# Mutating a minibinder against a bacterial glutaredoxin

The starting design is a 93-residue helical minibinder, and its target is a bacterial glutaredoxin, a small redox protein.

Target sequence: MPPVVIYTTAWCPYCIRAKQLLQRKGVDFQEIACDGKPELRAELARKAGSTTVPQIWIGETHVGGCDDLHALERAGKLDALLSA

Starting design: GGEGEEEEEKRDRLMRLMHRLQRDIEREAEENPMTAEVVARVIRRFIRRFASRSSDAEELLRKLDEIVKTSGGNPQAVFYNFYLLFLSFILNQ

The predicted pose of the binder on its target:
């Protein structure tokens, strides 16, 4: 199973919703909490091209945010990506 | 002016209100440890500013009390479950 990483903040409903989908899939994801850490937001700008959260990687694939993750699930593609 | 404009205004209002709530919670977190009761206090203040009708405020406040009781002391659970409640409330008006 590829590593799964999600960048979050504590009071972001989309972050909570994205984590709930990953939890339902039984994924051991790494959460990087950006609260009070502007260097992590700068890292997102470099890696994702955006400072918004959530931002999700599955292995080498930058999935994007909550809507992107759910779009993969709706398309039936998320399980395959998680199993790669 | 039509029905489409009214729906777009409702969505814009929702986004502005949720952003305001998030900012209020973030400001509180800078000064205080965030417990379920602290989050609930911020949300109660938000409800009173948002709800123009007292019956809407009372309904939201009653349901928030239920959320707090079932949260297990988890402040993020209180926030998220209120987010879901509020989204449903706005979309059903």
């Amino acid at each position: 199973m590829p590593p799964v990483v999600i960048y979050t903040t504590a009071w972001c409903p989309y972050c909570i919703r994205a984590k709930q989908l990953l939890q339902r899939k039984g994924v051991d994801f790494q959460e990087i909490a950006c609260d009070g850490k502007p260097e992590l937001r700068a890292e997102l700008a470099r890696k994702a091209g955006s400072t918004t959260v959530p931002q999700i990687w599955i292995g080498e694939t930058h999935v994007g945010g909550c809507d992107d993750l759910h779009a993969l699930e709706r398309a039936g593609k998320l399980d395959a990506l998680l199993s790669a | 002016g039509g029905e489409g404009e009214e729906e777009e205004e409702k969505r814009d209002r929702l986004m502005r209100l949720m952003h305001r709530l998030q900012r209020d919670i973030e400001r509180e977190a800078e000064e205080n440890p965030m417990t379920a009761e602290v989050v609930a206090r911020v949300i109660r203040r938000f409800i009173r500013r948002f709800a123009s009708r007292s019956s809407d405020a009372e309904e939201l406040l009653r349901k928030l009390d239920e959320i707090v009781k079932t949260s297990g002391g988890n402040p993020q659970a209180v926030f998220y479950n209120f987010y879901l409640l509020f989204l449903s409330f706005i979309l059903n008006q």

All structures and outcomes here are computed predictions that no experiment has checked.

The binder gathers around the target's Trp11, a loop residue, using Gln22 and Ile25 from helix 1, Met34 from a loop, Val39 from helix 2, and Pro75, Gln76 and Phe79 from helix 4. Gln22 hydrogen-bonds to the backbone of Trp11, and Gln76 to that of target Ala10. On the adjoining target helix, Pro13 meets binder Phe79, Tyr80 and Tyr83, with Tyr80 also reaching Ile16 and Gln20.

Each candidate is made from the best design so far and compared with it. Mutations are always in the binder.

## F79I

Does F79I weaken or strengthen binding?

Result: It weakens predicted binding greatly. Phe79 lies against target Trp11 and Pro13, whereas the isoleucine candidate cannot be placed confidently. A short, branched side chain probably cannot replace a flat ring against these two cyclic residues.

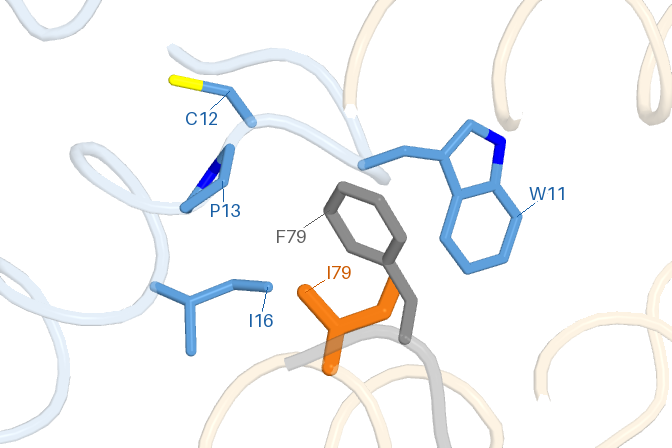
F79I beside target Trp11, Cys12, Pro13 and Ile16, with the old side chain gray, the new one orange and the target's residues blue. The close-ups each come from a single predicted structure, whose polar contacts are dashed; the discussion ignores those that don't recur across predictions.

## Q22E

Is binding lost or kept with Q22E?

Result: Predicted binding declines. Glu22 still touches target Trp11, but the backbone hydrogen bond disappears, as does binder Pro75's contact with that residue. Glutamate lacks glutamine's amide donor, which may explain the missing bond.

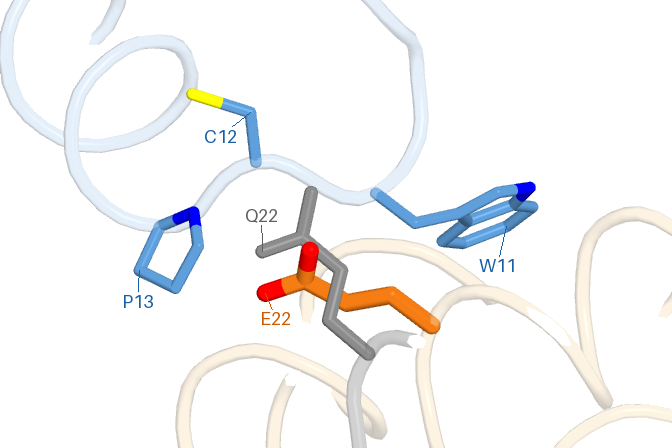
Q22E with target Trp11, Cys12 and Pro13.

## F79V

Is the F79V candidate a stronger binder?

Result: No, it is predicted to be weaker. No reliable pose emerges. Valine, like isoleucine, is hydrophobic, so greasiness alone seems insufficient to cover target Trp11 and Pro13.

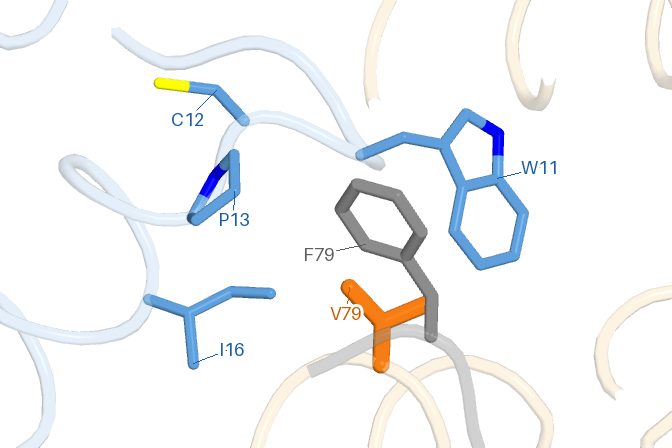
F79V with target Trp11, Cys12, Pro13 and Ile16.

## F79D

Should F79D go into affinity maturation?

Result: No; it seems to undermine predicted binding severely. The binder's placement is again uncertain. Aspartate removes the ring and brings a charge to a nonpolar patch, where shedding water would be costly.

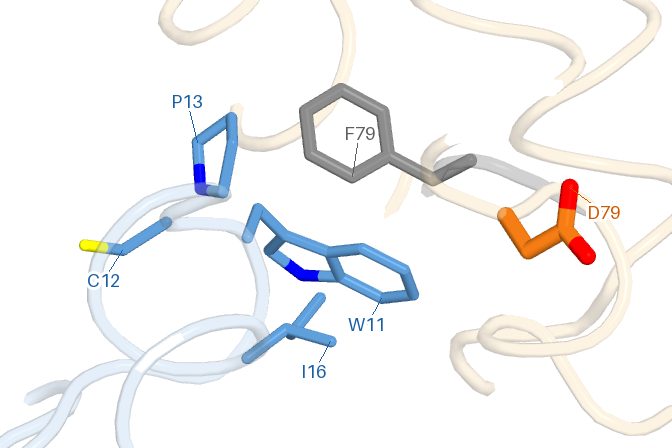
F79D, laid onto the earlier design's pose, with target Trp11, Cys12, Pro13 and Ile16.

## A29I and Y83F

Would A29I with Y83F tighten or loosen the grip on the target?

Result: Loosen it, by prediction. In helix 1, Ile29 rests against target Trp11, which alanine only grazed. Phe83 keeps tyrosine's contact with target Pro13 without the hydroxyl. These contacts do not explain the decline, and neither mutation can be singled out.

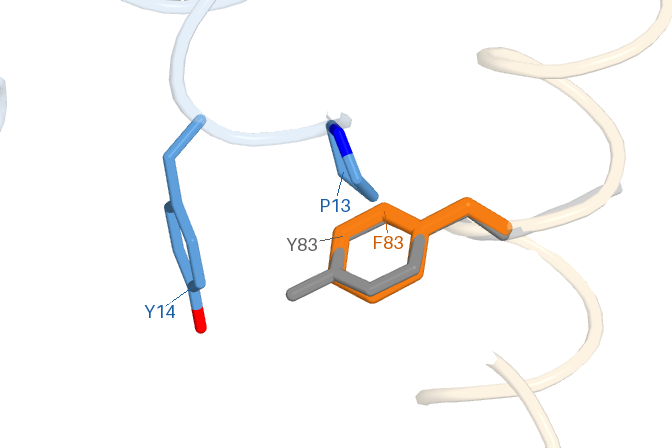
Y83F with target Pro13 and Tyr14.

## F79M and Y80W

Would switching to the candidate with F79M and Y80W improve our hit?

Result: No, it is a predicted setback. Met79 reaches target Pro13 but no longer Trp11, while Trp80 keeps all of tyrosine's partners. Binder Gln22 gains a contact with target Cys12, and binder Tyr83 with Tyr14. Losing the ring at 79 is a plausible cause, although Y80W is not tested separately.

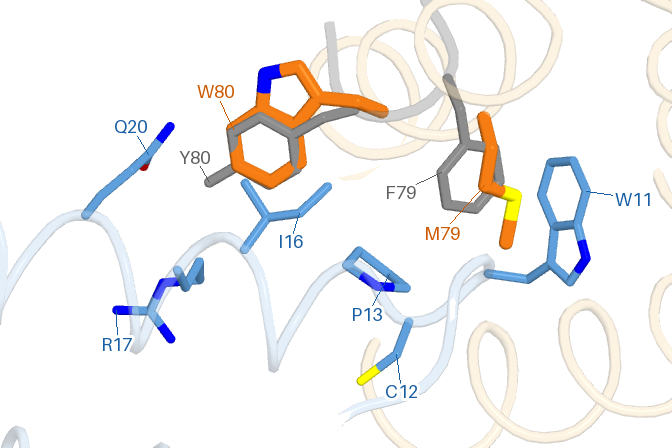
Y80W and F79M with target Trp11, Cys12, Pro13, Ile16, Arg17 and Gln20.

## L14V

Does L14V strengthen or weaken binding?

Result: It strengthens predicted binding, and is carried forward. Neither leucine nor valine at this helix 1 position touches the target steadily, but the neighboring Met15 now meets target Pro13, Tyr14 and Arg17. Meanwhile, binder Gln76 loses its hydrogen bond to Ala10, and binder Tyr80 and Tyr83 leave Pro13. The smaller side chain may let the binder settle differently, bringing helix 1 onto the target helix.

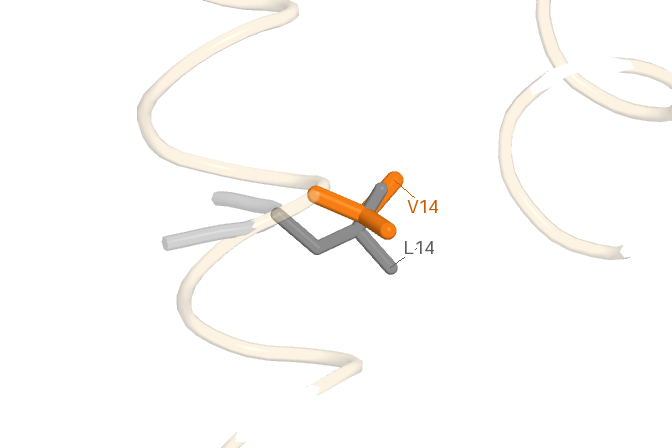
L14V, with the old binder laid onto the new pose and no target residue close enough to draw.

## Q76F

Is binding lost or kept with Q76F?

Result: Predicted binding drops. Phe76 touches target Ala10 and Trp11, just as glutamine does, so the contacts offer no explanation. A polar side chain may simply suit a spot beside the loop's backbone better.

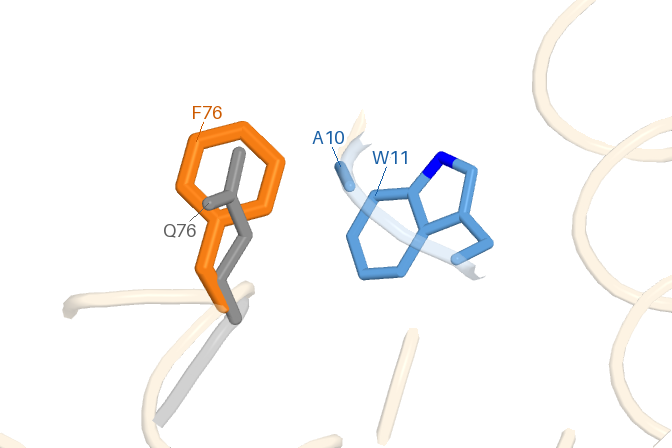
Q76F with target Ala10 and Trp11.

## M18S and F79H

Is the candidate with M18S and F79H a stronger binder?

Result: No, it is predicted to be far weaker. In the best design so far, Met18 of helix 1 covers target Pro13, and Phe79 spans Trp11, Pro13 and Ile16. The candidate has no dependable pose. Both replacements are smaller and more polar, so either could spoil this nonpolar packing.

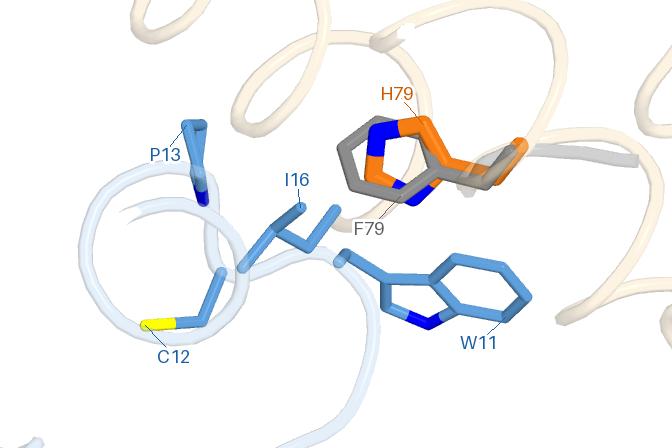
F79H, laid onto the earlier design's pose, with target Trp11, Cys12, Pro13 and Ile16.

## M34K and L84Y

Should M34K and L84Y go into affinity maturation?

Result: No; together they seem to damage predicted binding badly. Met34 lies against target Trp11, and Leu84 of helix 4 against Gln20, but the mutated binder cannot be positioned with confidence. A charge beside tryptophan or extra bulk beside Gln20 could be responsible.

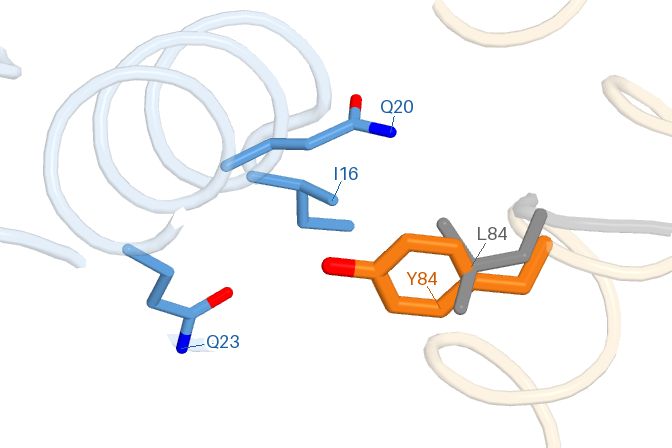
L84Y with target Ile16, Gln20 and Gln23.

## P75V

Would P75V tighten or loosen the grip?

Result: The grip is expected to loosen. Val75 presses on target Trp11, which proline now only brushes, but binder Met34 loses its own contact there. Valine may displace a more useful partner, or alter the start of helix 4.

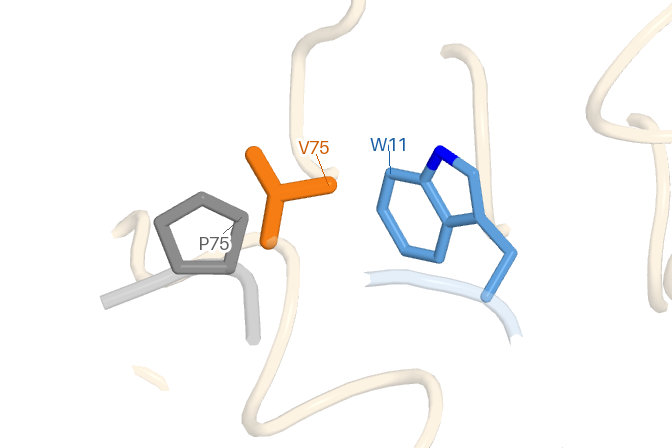
P75V with target Trp11.

## M34V

Would switching to the M34V candidate improve our hit?

Result: No, it is a large predicted setback. Val34 still touches target Trp11, so the contacts alone do not account for it. Methionine's long, flexible, uncharged side chain may fit the ring in a way that neither valine nor lysine can.

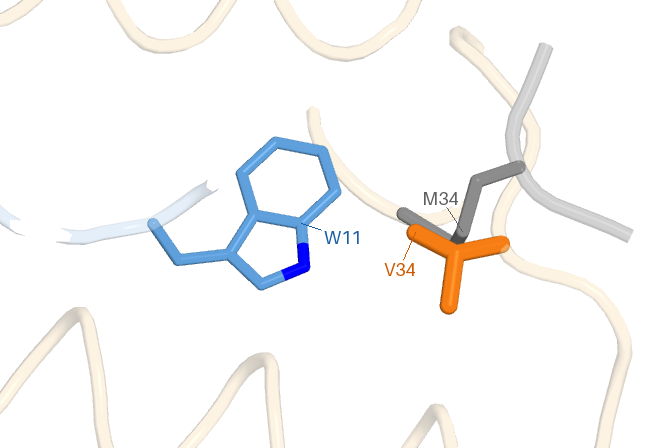
M34V with target Trp11.

## Y80K

Does Y80K weaken or strengthen binding?

Result: It strengthens predicted binding, and joins L14V in the best design so far. Tyr80 by now contacts only target Ile16, and lysine does the same, leaving the gain unexplained. Its hydrocarbon stem may supply enough packing while its charged tip stays in water.

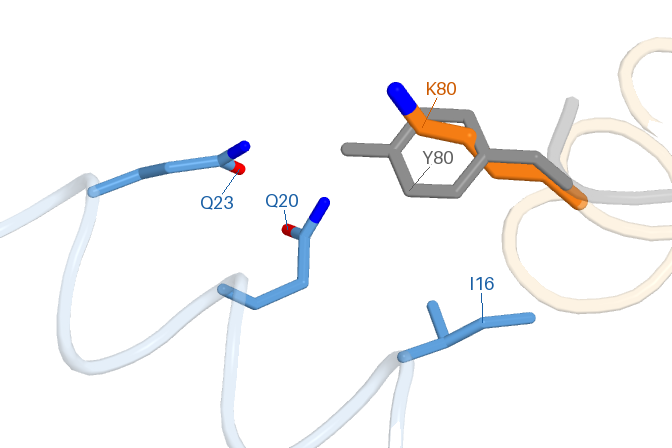
Y80K with target Ile16, Gln20 and Gln23.

## K80R

Is binding lost or kept with K80R?

Result: Predicted binding is preserved. Arginine retains the contact with target Ile16, suggesting that either long, positively charged side chain serves. With nothing gained, Lys80 stays.

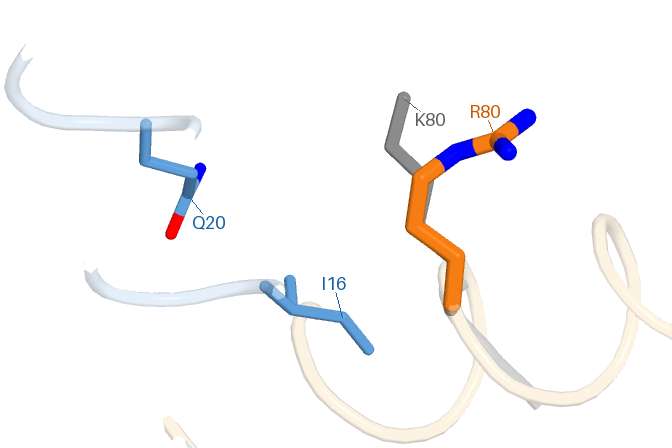
K80R with target Ile16 and Gln20.

## H19S and E58K

Is the candidate with H19S and E58K a stronger binder?

Result: Yes, it is predicted to be stronger, and both mutations are kept. His19 in helix 1 skims target Pro13, and serine lightly touches both Pro13 and Tyr14. Position 58, in helix 3, makes no lasting target contact before or after. Reduced crowding or the charge reversal might help, but their effects cannot be separated.

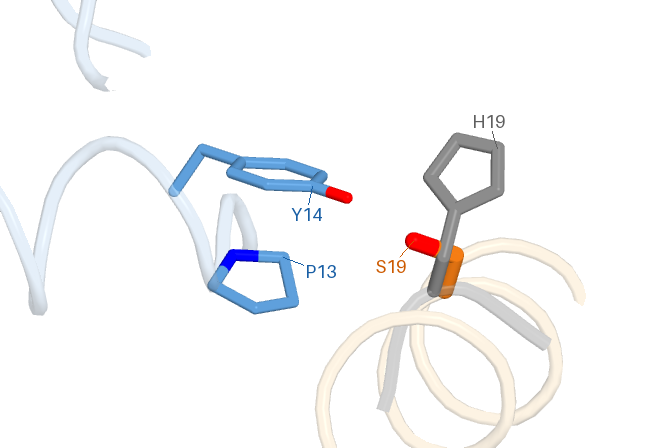
H19S with target Pro13 and Tyr14.

## F50D

Should F50D go into affinity maturation?

Result: It is optional; predicted binding seems unaffected. Neither side chain at this helix 2 position engages the target consistently, which may be why so drastic a change is tolerated. Phe50 stays.

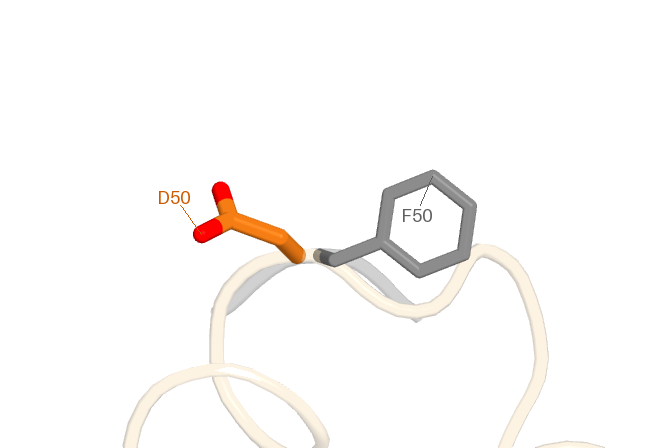
F50D, with no target residue close enough to draw.

## G1S and S52A

Would G1S with S52A tighten or loosen the grip?

Result: Likely neither, by prediction. Both are small changes at loop positions that lack steady target contact before and after. They are not carried forward.

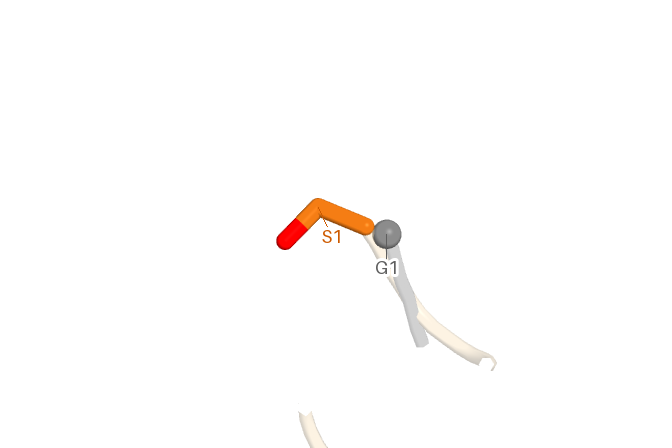
G1S, with no target residue close enough to draw.

## The best design

The best design overall carries L14V, H19S, E58K and Y80K. It is predicted to bind far better than the starting design, with a confidently modelled interface.

Final sequence: GGEGEEEEEKRDRVMRLMSRLQRDIEREAEENPMTAEVVARVIRRFIRRFASRSSDAKELLRKLDEIVKTSGGNPQAVFKNFYLLFLSFILNQ

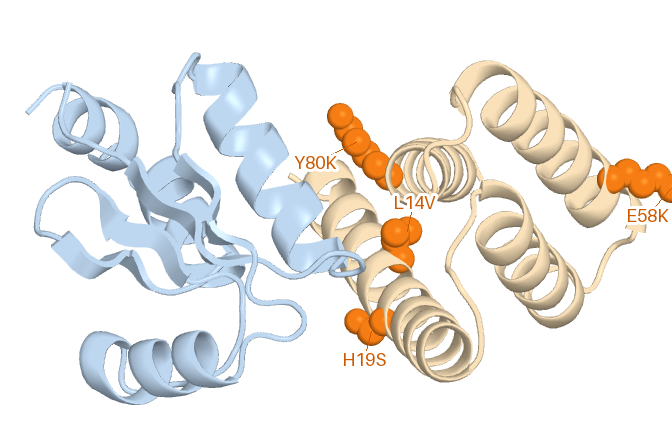
The whole final complex, with the target pale blue, the binder pale orange and the side chains that differ from the start as orange spheres.

## What this target wants from a binder

The predictions favor enclosing target Trp11 with binder Gln22, Ile25, Met34, Val39, Gln76 and Phe79. They prefer phenylalanine at 79, which also covers target Pro13 and Ile16, along with methionine at 34 and glutamine at 22 and 76.

Along the target helix, the favored design sets binder Met15 against Pro13, Tyr14 and Arg17, Met18 against Pro13, Lys80 and Tyr83 against Ile16, and Leu84 against Gln20. Lysine or arginine suits position 80. Valine at 14 appears to help indirectly, and Ser19 and Lys58 are supported only as a pair. Binder Arg11 remains near target Arg17, a possible repulsion that is untested.

The predictions argue against smaller or charged replacements for Phe79, valine at 34 and glutamate at 22. They also discourage adding hydrophobic bulk around Trp11: candidates with Ile29, Val75 or Phe76 all touch it, yet all are expected to bind less well.